Target, the chemotaxis protein CheW from Bacillota: MQIIVFTLDDQYYSLDSSRVEEISRQIPSTMVPNAPAGVEGLINLRGNVVPLMNLAKLLHRKEDQCYNNIVIVQKEDEKIGILVHEVKEVLKIDESQIEEVSAKAGTGIVGIIQLGDKLVNHIDLDRIL

Starting design, a 63-residue minibinder: HSIKEGIEYSRRLPYYSPFLFRLTLEQVLAKKDIYSKEELIEIFFRDVKATAILIEDNFINNQ

A model of the two together, with the target as the first chain:
């Protein structure tokens, strides 16, 4: 499988690249009044209004950090933006490299991947979105 | 008004997000121990309307 590796709060995370439509630089967002937890706002992606989610909030991580990239994913017929610190690489792995973890902490982290000296937290978007 | 009417109203907005409105509903329903059913309905409609106004003012009317 292919994964996209990115950083958040000085930690490595990954997503299944088949879930990713595109990766962009930060786009200014408009705040939504009384927004649900984790909603950063709405962005204009080439004329389309797309919800922007703050992944640090969704994972209960430190929020005071720089966000350089938006990962656009498809959920059913809808695009959703995910705000991350920085996208690092796209690479192919064997699914056997994912060491499964129990679904704990109300998070979407479903596995750990050892990439050389890096530990990567693998996320299942269907548990978060 | 009812929750079902709020969902139908949201589908007719110039911007419809099943994902965002589902999260809004889940957040409202998480307050069921604090608010009555009628109060939850009013909160849901308030939040859906506020989003619709925001989109019209910031994305549609400002183009």

The site on the target combines strand residues L42, I43, N44, V49, M53, K75, E78 and I80 with loop residues T30 to A37, V39 and L129. The binder meets it mainly through its second and third helices.

All structures here are computed, and so is every verdict on whether a change helps, harms or leaves binding alone; nothing is measured. Each trial changes the binder and is compared with the reference, the best design so far, which is initially the starting design.

## Trial 1

Q: Binder Y15 in helix 1 rests against target V49, L20 in helix 2 against target P36 and V39, and F59 in helix 3 against target T30, L42, I43, N44 and V49. What does Y15I/L20W/F59H do?

A: The variant is predicted to bind more weakly, and it cannot be placed reliably on the target. Tryptophan may crowd the loop, or the more polar histidine may suit the strands poorly, but the changes cannot be separated.

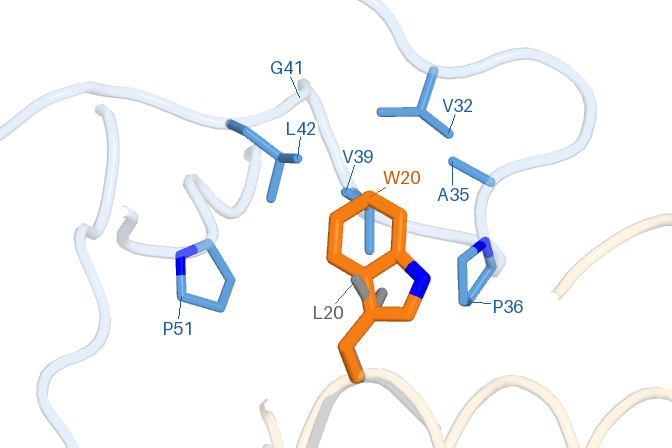
L20W near target P36, V39 and L42, with the old side chain gray, the new one orange and target residues blue. Dashes in these pictures mark polar contacts in a single prediction; the text follows the consensus of the predictions, so the two can differ.

## Trial 2

Q: Binder L20 contacts target P36 and V39, while I55 in helix 3 contacts target L42. How does L20I/I55K fare?

A: Predicted affinity is lower, and the binding position is uncertain. A charged lysine beside a nonpolar leucine is a plausible cause, though isoleucine's different branching could also matter.

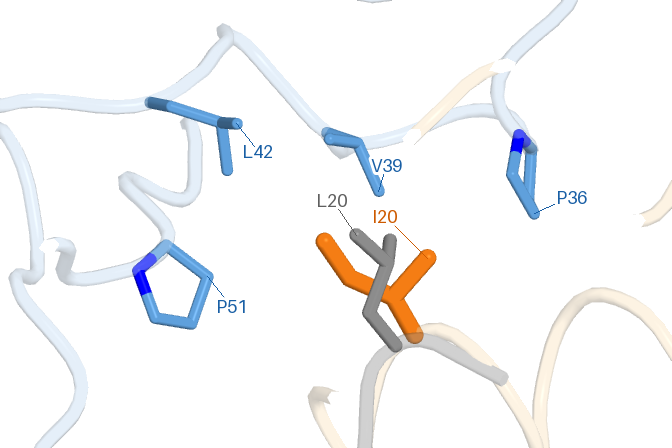
L20I with target P36, V39, L42 and P51.

## Trial 3

Q: Binder S17, in the loop before helix 2, hydrogen-bonds to target E78, and T24 in helix 2 only grazes target P36. What follows from S17A/T24I?

A: This is a far better predicted binder and becomes the reference. A17 gives up the hydrogen bond, while I24 settles against target P36. Binder P18 gains contact with target E78 and L23 with target M53, as Y15 leaves target V49. Helix 2 may sit more snugly with these nonpolar side chains, although neither change can be credited alone.

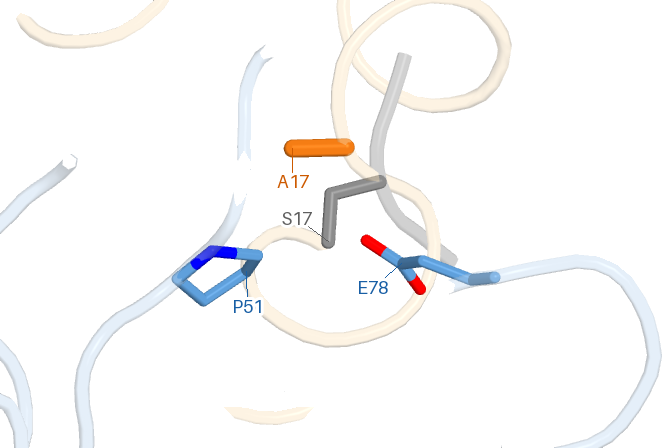
S17A with target P51 and E78.

## Trial 4

Q: Binder H1 at the N-terminus and R11 in helix 1 make no lasting target contact. Q27 in helix 2 touches target P36 and hydrogen-bonds to the backbone of target A37. What about H1M/R11K/Q27R?

A: The variant is expected to be a much weaker binder, with no dependable pose. Only position 27 was at the interface, but that does not establish it as the cause.

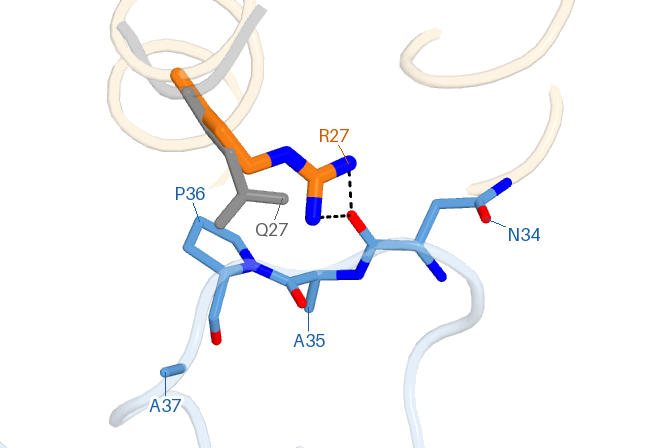
Q27R beside target N34, A35, P36 and A37.

## Trial 5

Q: Binder P14, in helix 1, has no regular contact with the target. Does P14Y matter?

A: It is predicted to bind more tightly, and Y14 is carried forward. The tyrosine makes no lasting contact either, so the interface does not explain the gain. Removing a proline, which cannot donate a backbone hydrogen bond, may steady the helix.

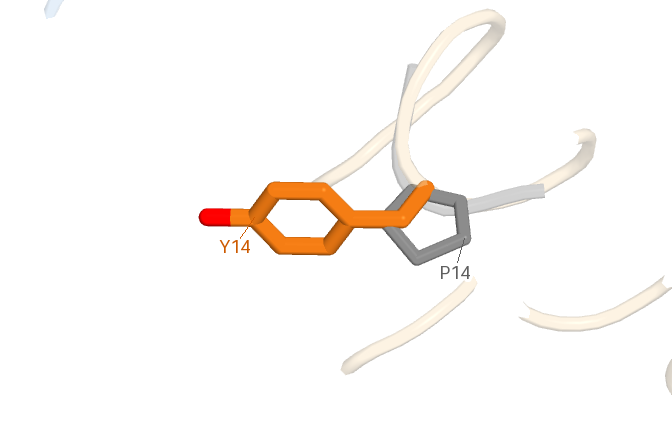
P14Y, with no target residue close enough to be drawn.

## Trial 6

Q: Binder Q27 contacts target P36 and the A37 backbone, whereas V48 in helix 3 stays clear of the target. What is the effect of Q27R/V48A?

A: Predicted affinity is essentially unchanged, so the reference stays. R27 lies against target N34 and hydrogen-bonds to the backbones of N34 and A35, while A48 remains out of contact. One hold on the loop seems to replace another, suggesting that Q27R alone does not account for trial 4.

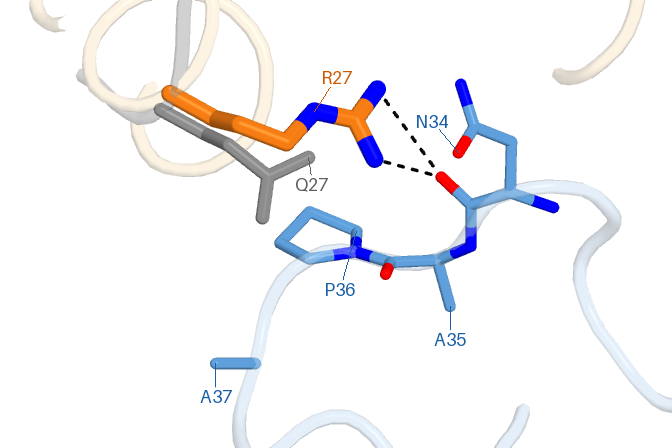
Q27R with the target loop from N34 to A37.

## Trial 7

Q: Binder L23 in helix 2 bridges target P36 and M53. In helix 3, R46 brushes target N34 and D47 hydrogen-bonds to it. How does L23V/R46N/D47H compare?

A: It is a poorer predicted binder. V23 keeps target P36 but loses M53, N46 is out of contact, and H47 leans on target N34 and bonds to its backbone. Binder L20 also loses target P36, and Q27 its bond to target A37. Valine's shorter reach may contribute.

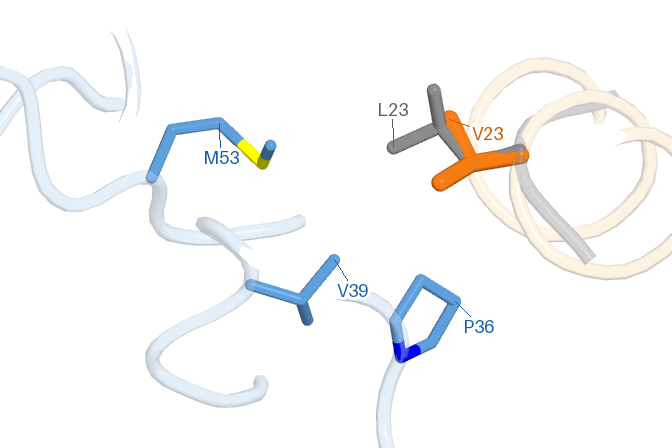
L23V with target P36, V39 and M53.

## Trial 8

Q: Binder H1 and helix 3 residue I41 have no persistent target contacts, and N58 in helix 3 just skims target T30. What comes of H1M/I41L/N58K?

A: The result is expected to be a stronger binder and becomes the reference. M1 and L41 remain off the interface, K58 still skims target T30, and binder Q27 loses its bond to target A37. These contacts do not explain the gain. Leucine and lysine favor helices more than the residues they replace, which might help.

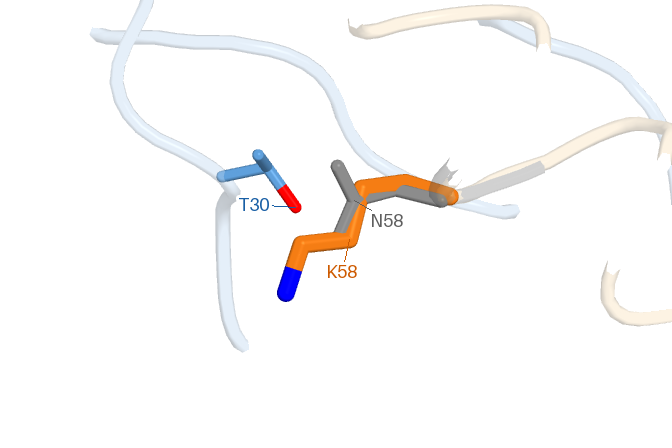
N58K beside target T30.

## Trial 9

Q: Binder F19 in helix 2 sits among target M53, K75, I80 and L129, and its backbone hydrogen-bonds to target E78. What happens with F19N?

A: Predicted affinity is much lower. N19 keeps the backbone bond, adds another to target E78 and touches I80, but loses M53, K75 and L129. Binder Q27 regains its bond to target A37. Extra hydrogen bonds apparently cannot make up for vacating a largely nonpolar pocket.

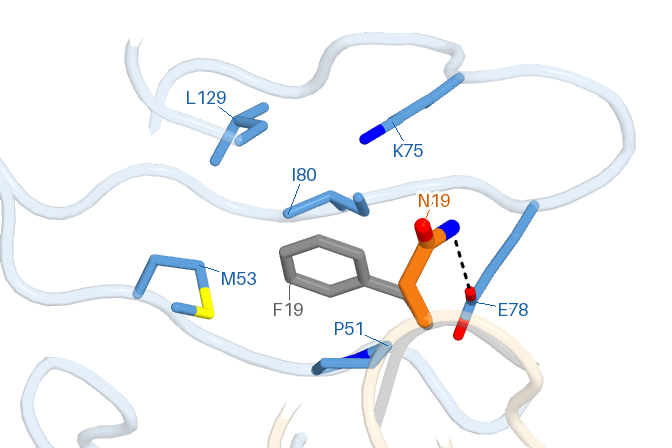
F19N among target M53, K75, E78, I80 and L129.

## Trial 10

Q: Binder P18, at the start of helix 2, lies against target E78, and A50 in helix 3 lightly touches target P33. Where does P18K/A50F lead?

A: This variant is predicted to bind far more weakly, and its placement is unreliable. Any attraction between lysine and target E78 is evidently not enough. Losing proline's rigidity or forcing a large ring against the target loop could be responsible.

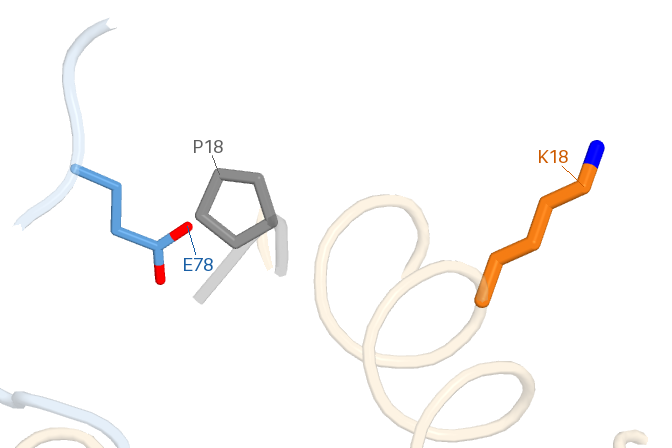
P18K near target E78, with the variant laid onto the earlier design's pose.

## Trial 11

Q: Binder L23 contacts target P36 and M53, I24 contacts target P36, and D47 hydrogen-bonds to target N34. What does L23D/I24F/D47R do?

A: It is a much poorer predicted binder. D23 retains only target P36, F24 covers target A35 and P36, and R47 touches target N34 without the hydrogen bond. A short, charged side chain in leucine's nonpolar setting is a likely cost, though the other changes may add to it.

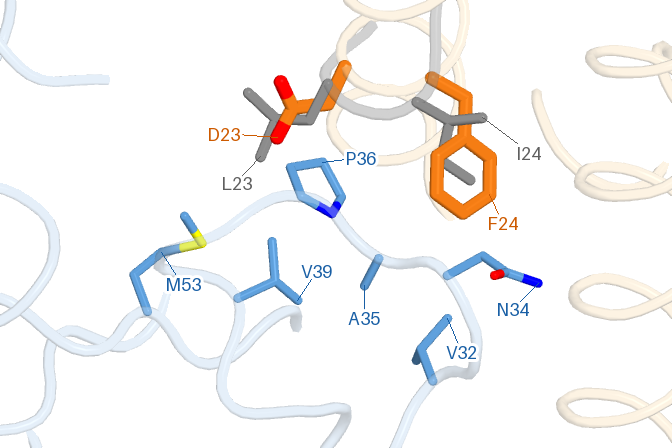
L23D/I24F with target N34, A35, P36, V39 and M53.

## Trial 12

Q: In helix 3, binder L54 rests on target T30 and V32, and I55 on target L42 and V49. How does L54F/I55R fare?

A: Much weaker binding is expected, and no trustworthy pose emerges. As in trial 2, position 55 receives a positive charge where it faced nonpolar strand residues. That may be the problem, but phenylalanine could also be too bulky at 54.

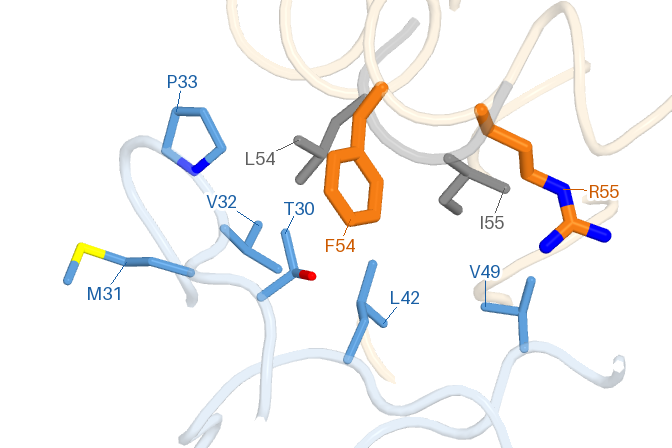
L54F/I55R near target T30, V32, L42 and V49, with the variant laid onto the earlier design's pose.

## Trial 13

Q: Binder L23 spans target P36 and M53, and I55 spans target L42 and V49. What is the outcome of L23A/I55V?

A: Predicted affinity is far lower. A23 loses target M53 and V55 loses target L42, although binder Q27 recovers its bond to target A37. Both replacements are nonpolar but smaller, suggesting that reach matters at one or both positions.

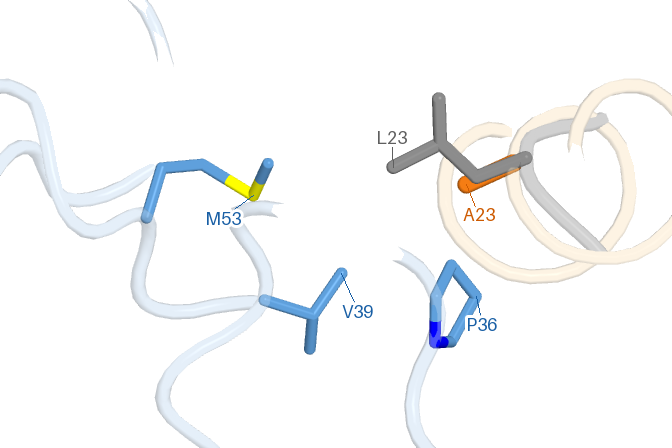
L23A with target P36, V39 and M53.

## Trial 14

Q: Binder P18 opens helix 2 and touches target E78. What about P18M alone?

A: The variant is predicted to bind much more weakly, and where it sits is unclear. This isolates position 18 as sensitive. Proline often suits the first turn of a helix, and here it may fix the backbone so that neighboring F19 meets its pocket.

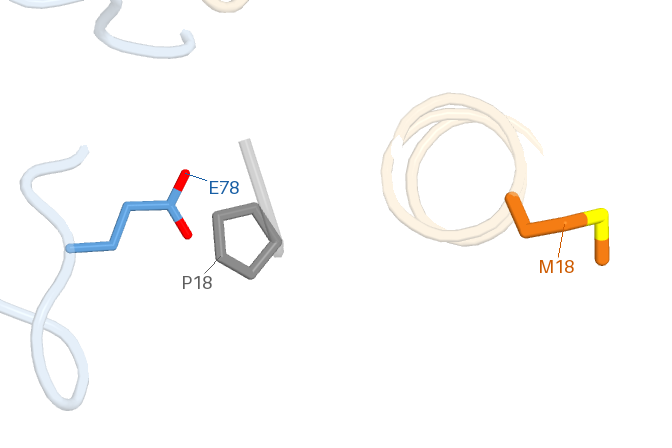
P18M near target E78, with the variant laid onto the earlier design's pose.

## Trial 15

Q: Binder F19 fills the space among target M53, K75, I80 and L129, with a backbone bond to target E78. What follows from F19R?

A: It is expected to be a weaker binder. R19 keeps the backbone bond and target I80 and L129, but loses M53 and K75. Binder L54 also parts from target V32. Arginine's long carbon chain may partly stand in for the ring, which would explain a milder loss than with asparagine.

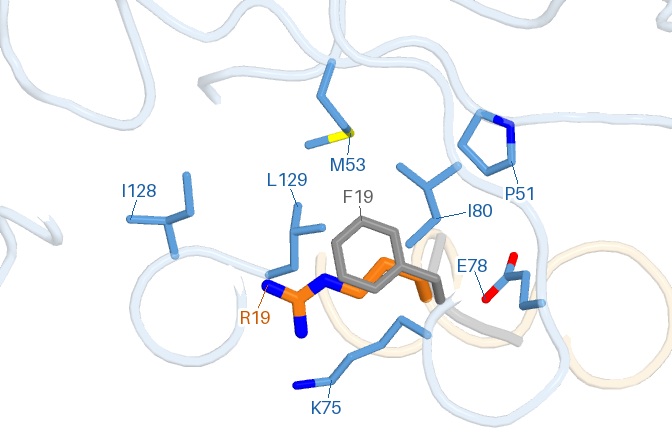
F19R among target M53, K75, E78, I80 and L129.

## Trial 16

Q: Binder L54 lies against target T30 and V32. What is the effect of L54D?

A: This is a far poorer predicted binder. D54 leaves both partners for target P33. Binder L20 picks up target V32 and A50 target P33, while F59 loses target T30. A small carboxylate probably cannot cover the nonpolar surface that leucine did.

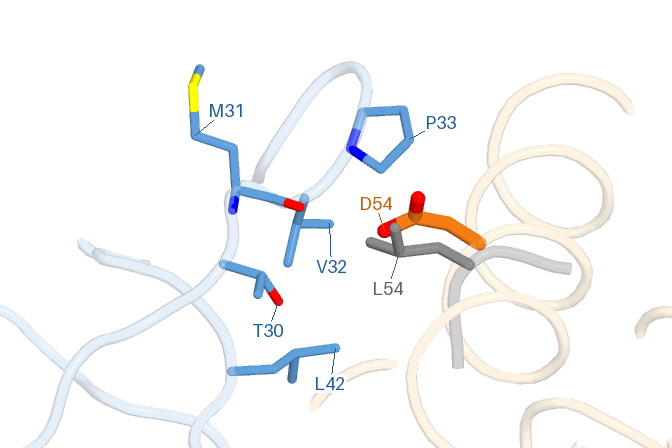
L54D with target T30, M31, V32, P33 and L42.

## Trial 17

Q: Binder P18 touches target E78, and F19 bonds to that residue through its backbone while contacting target M53, K75, I80 and L129. How does P18A/F19M compare?

A: Predicted affinity falls sharply, and the complex cannot be modelled with confidence. Given trial 14, losing proline may be enough to explain this, so little can be concluded about methionine at 19.

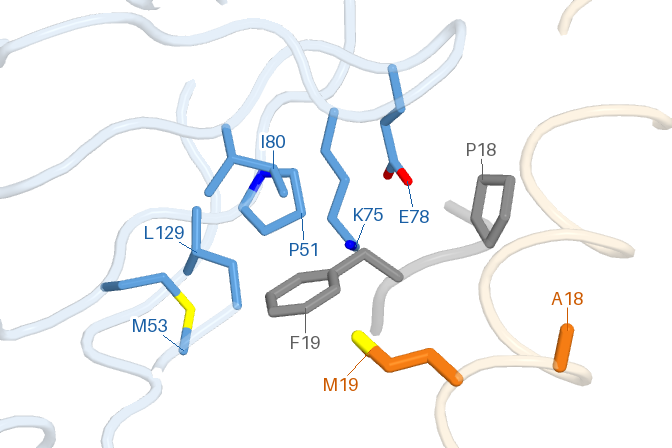
P18A/F19M near target M53, E78, I80 and L129, with the variant laid onto the earlier design's pose.

## Trial 18

Q: Binder R22 in helix 2 sits near the similarly charged target K75, and K58 grazes target T30. What comes of R22K/K58E?

A: The variant is predicted to bind about as well, and the reference is kept. K22 leaves a positive charge beside target K75, E58 still grazes target T30, and binder Q27 regains its bond to target A37. Charge seems to matter little at the peripheral position 58.

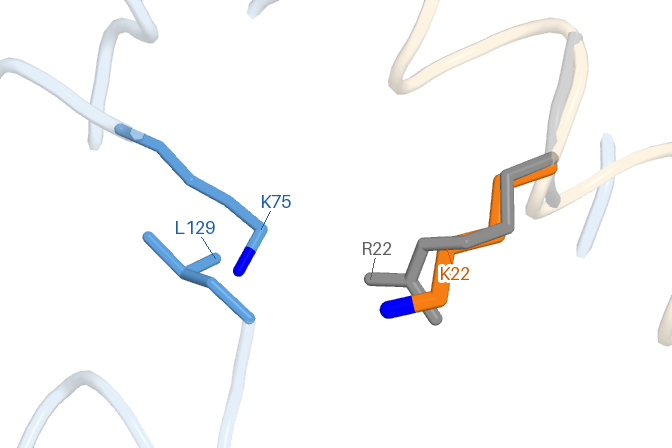
R22K with target K75 and L129.

## Trial 19

Q: Binder F19 contacts target M53, K75, I80 and L129 and bonds through its backbone to target E78. What does F19L do?

A: Predicted affinity holds level, and the reference keeps F19. L19 preserves all these contacts except target K75, and binder R22 gains a hydrogen bond to the backbone of target L129. The pocket appears to need nonpolar bulk that reaches target M53, but not necessarily a ring.

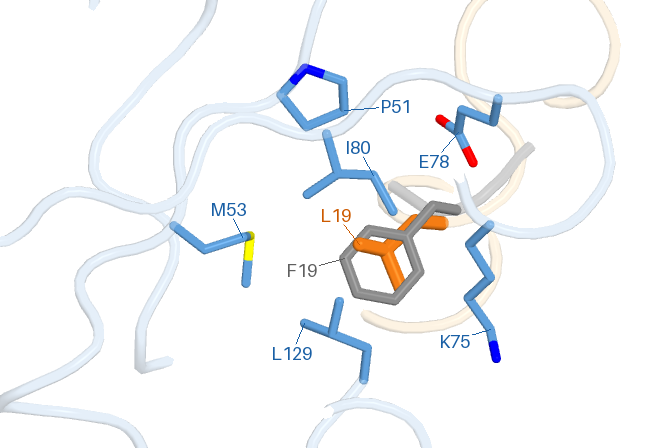
F19L among target M53, K75, E78, I80 and L129.

## The final design

The best design overall comes from trial 8 and carries H1M/P14Y/S17A/T24I/I41L/N58K. It is predicted to bind far more tightly than the starting design, with a confidently modelled interface.

Final sequence: MSIKEGIEYSRRLYYYAPFLFRLILEQVLAKKDIYSKEELLEIFFRDVKATAILIEDKFINNQ

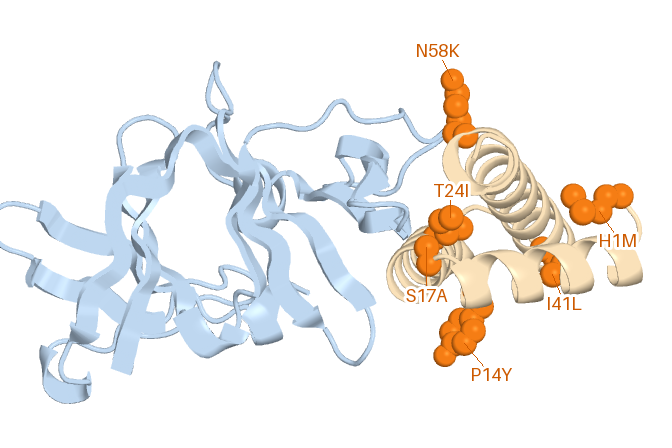
The final complex, with the target pale blue, the binder pale orange and side chains that differ from the start as orange spheres.

## What the target wants

The predictions favor well-fitted nonpolar side chains on helices 2 and 3. Single changes give the clearest evidence: proline at binder position 18 beside target E78, phenylalanine or leucine at 19 against target M53, I80 and L129, and leucine at 54 over target T30 and V32.

Combined changes, with less certainty, support binder L20 against target P36 and V39, L23 reaching target M53, and A17 together with I24, which covers target P36. They also support I55 and F59 on the strands around target L42 and V49, and D47 bonded to target N34.

Binder positions 27 and 58 appear more tolerant, and changes away from the interface, such as P14Y, can raise predicted affinity. The predictions argue against replacing P18, shortening or charging the nonpolar side chains at 23, 54 and 55, and trading the nonpolar fit at 19 for extra hydrogen bonds.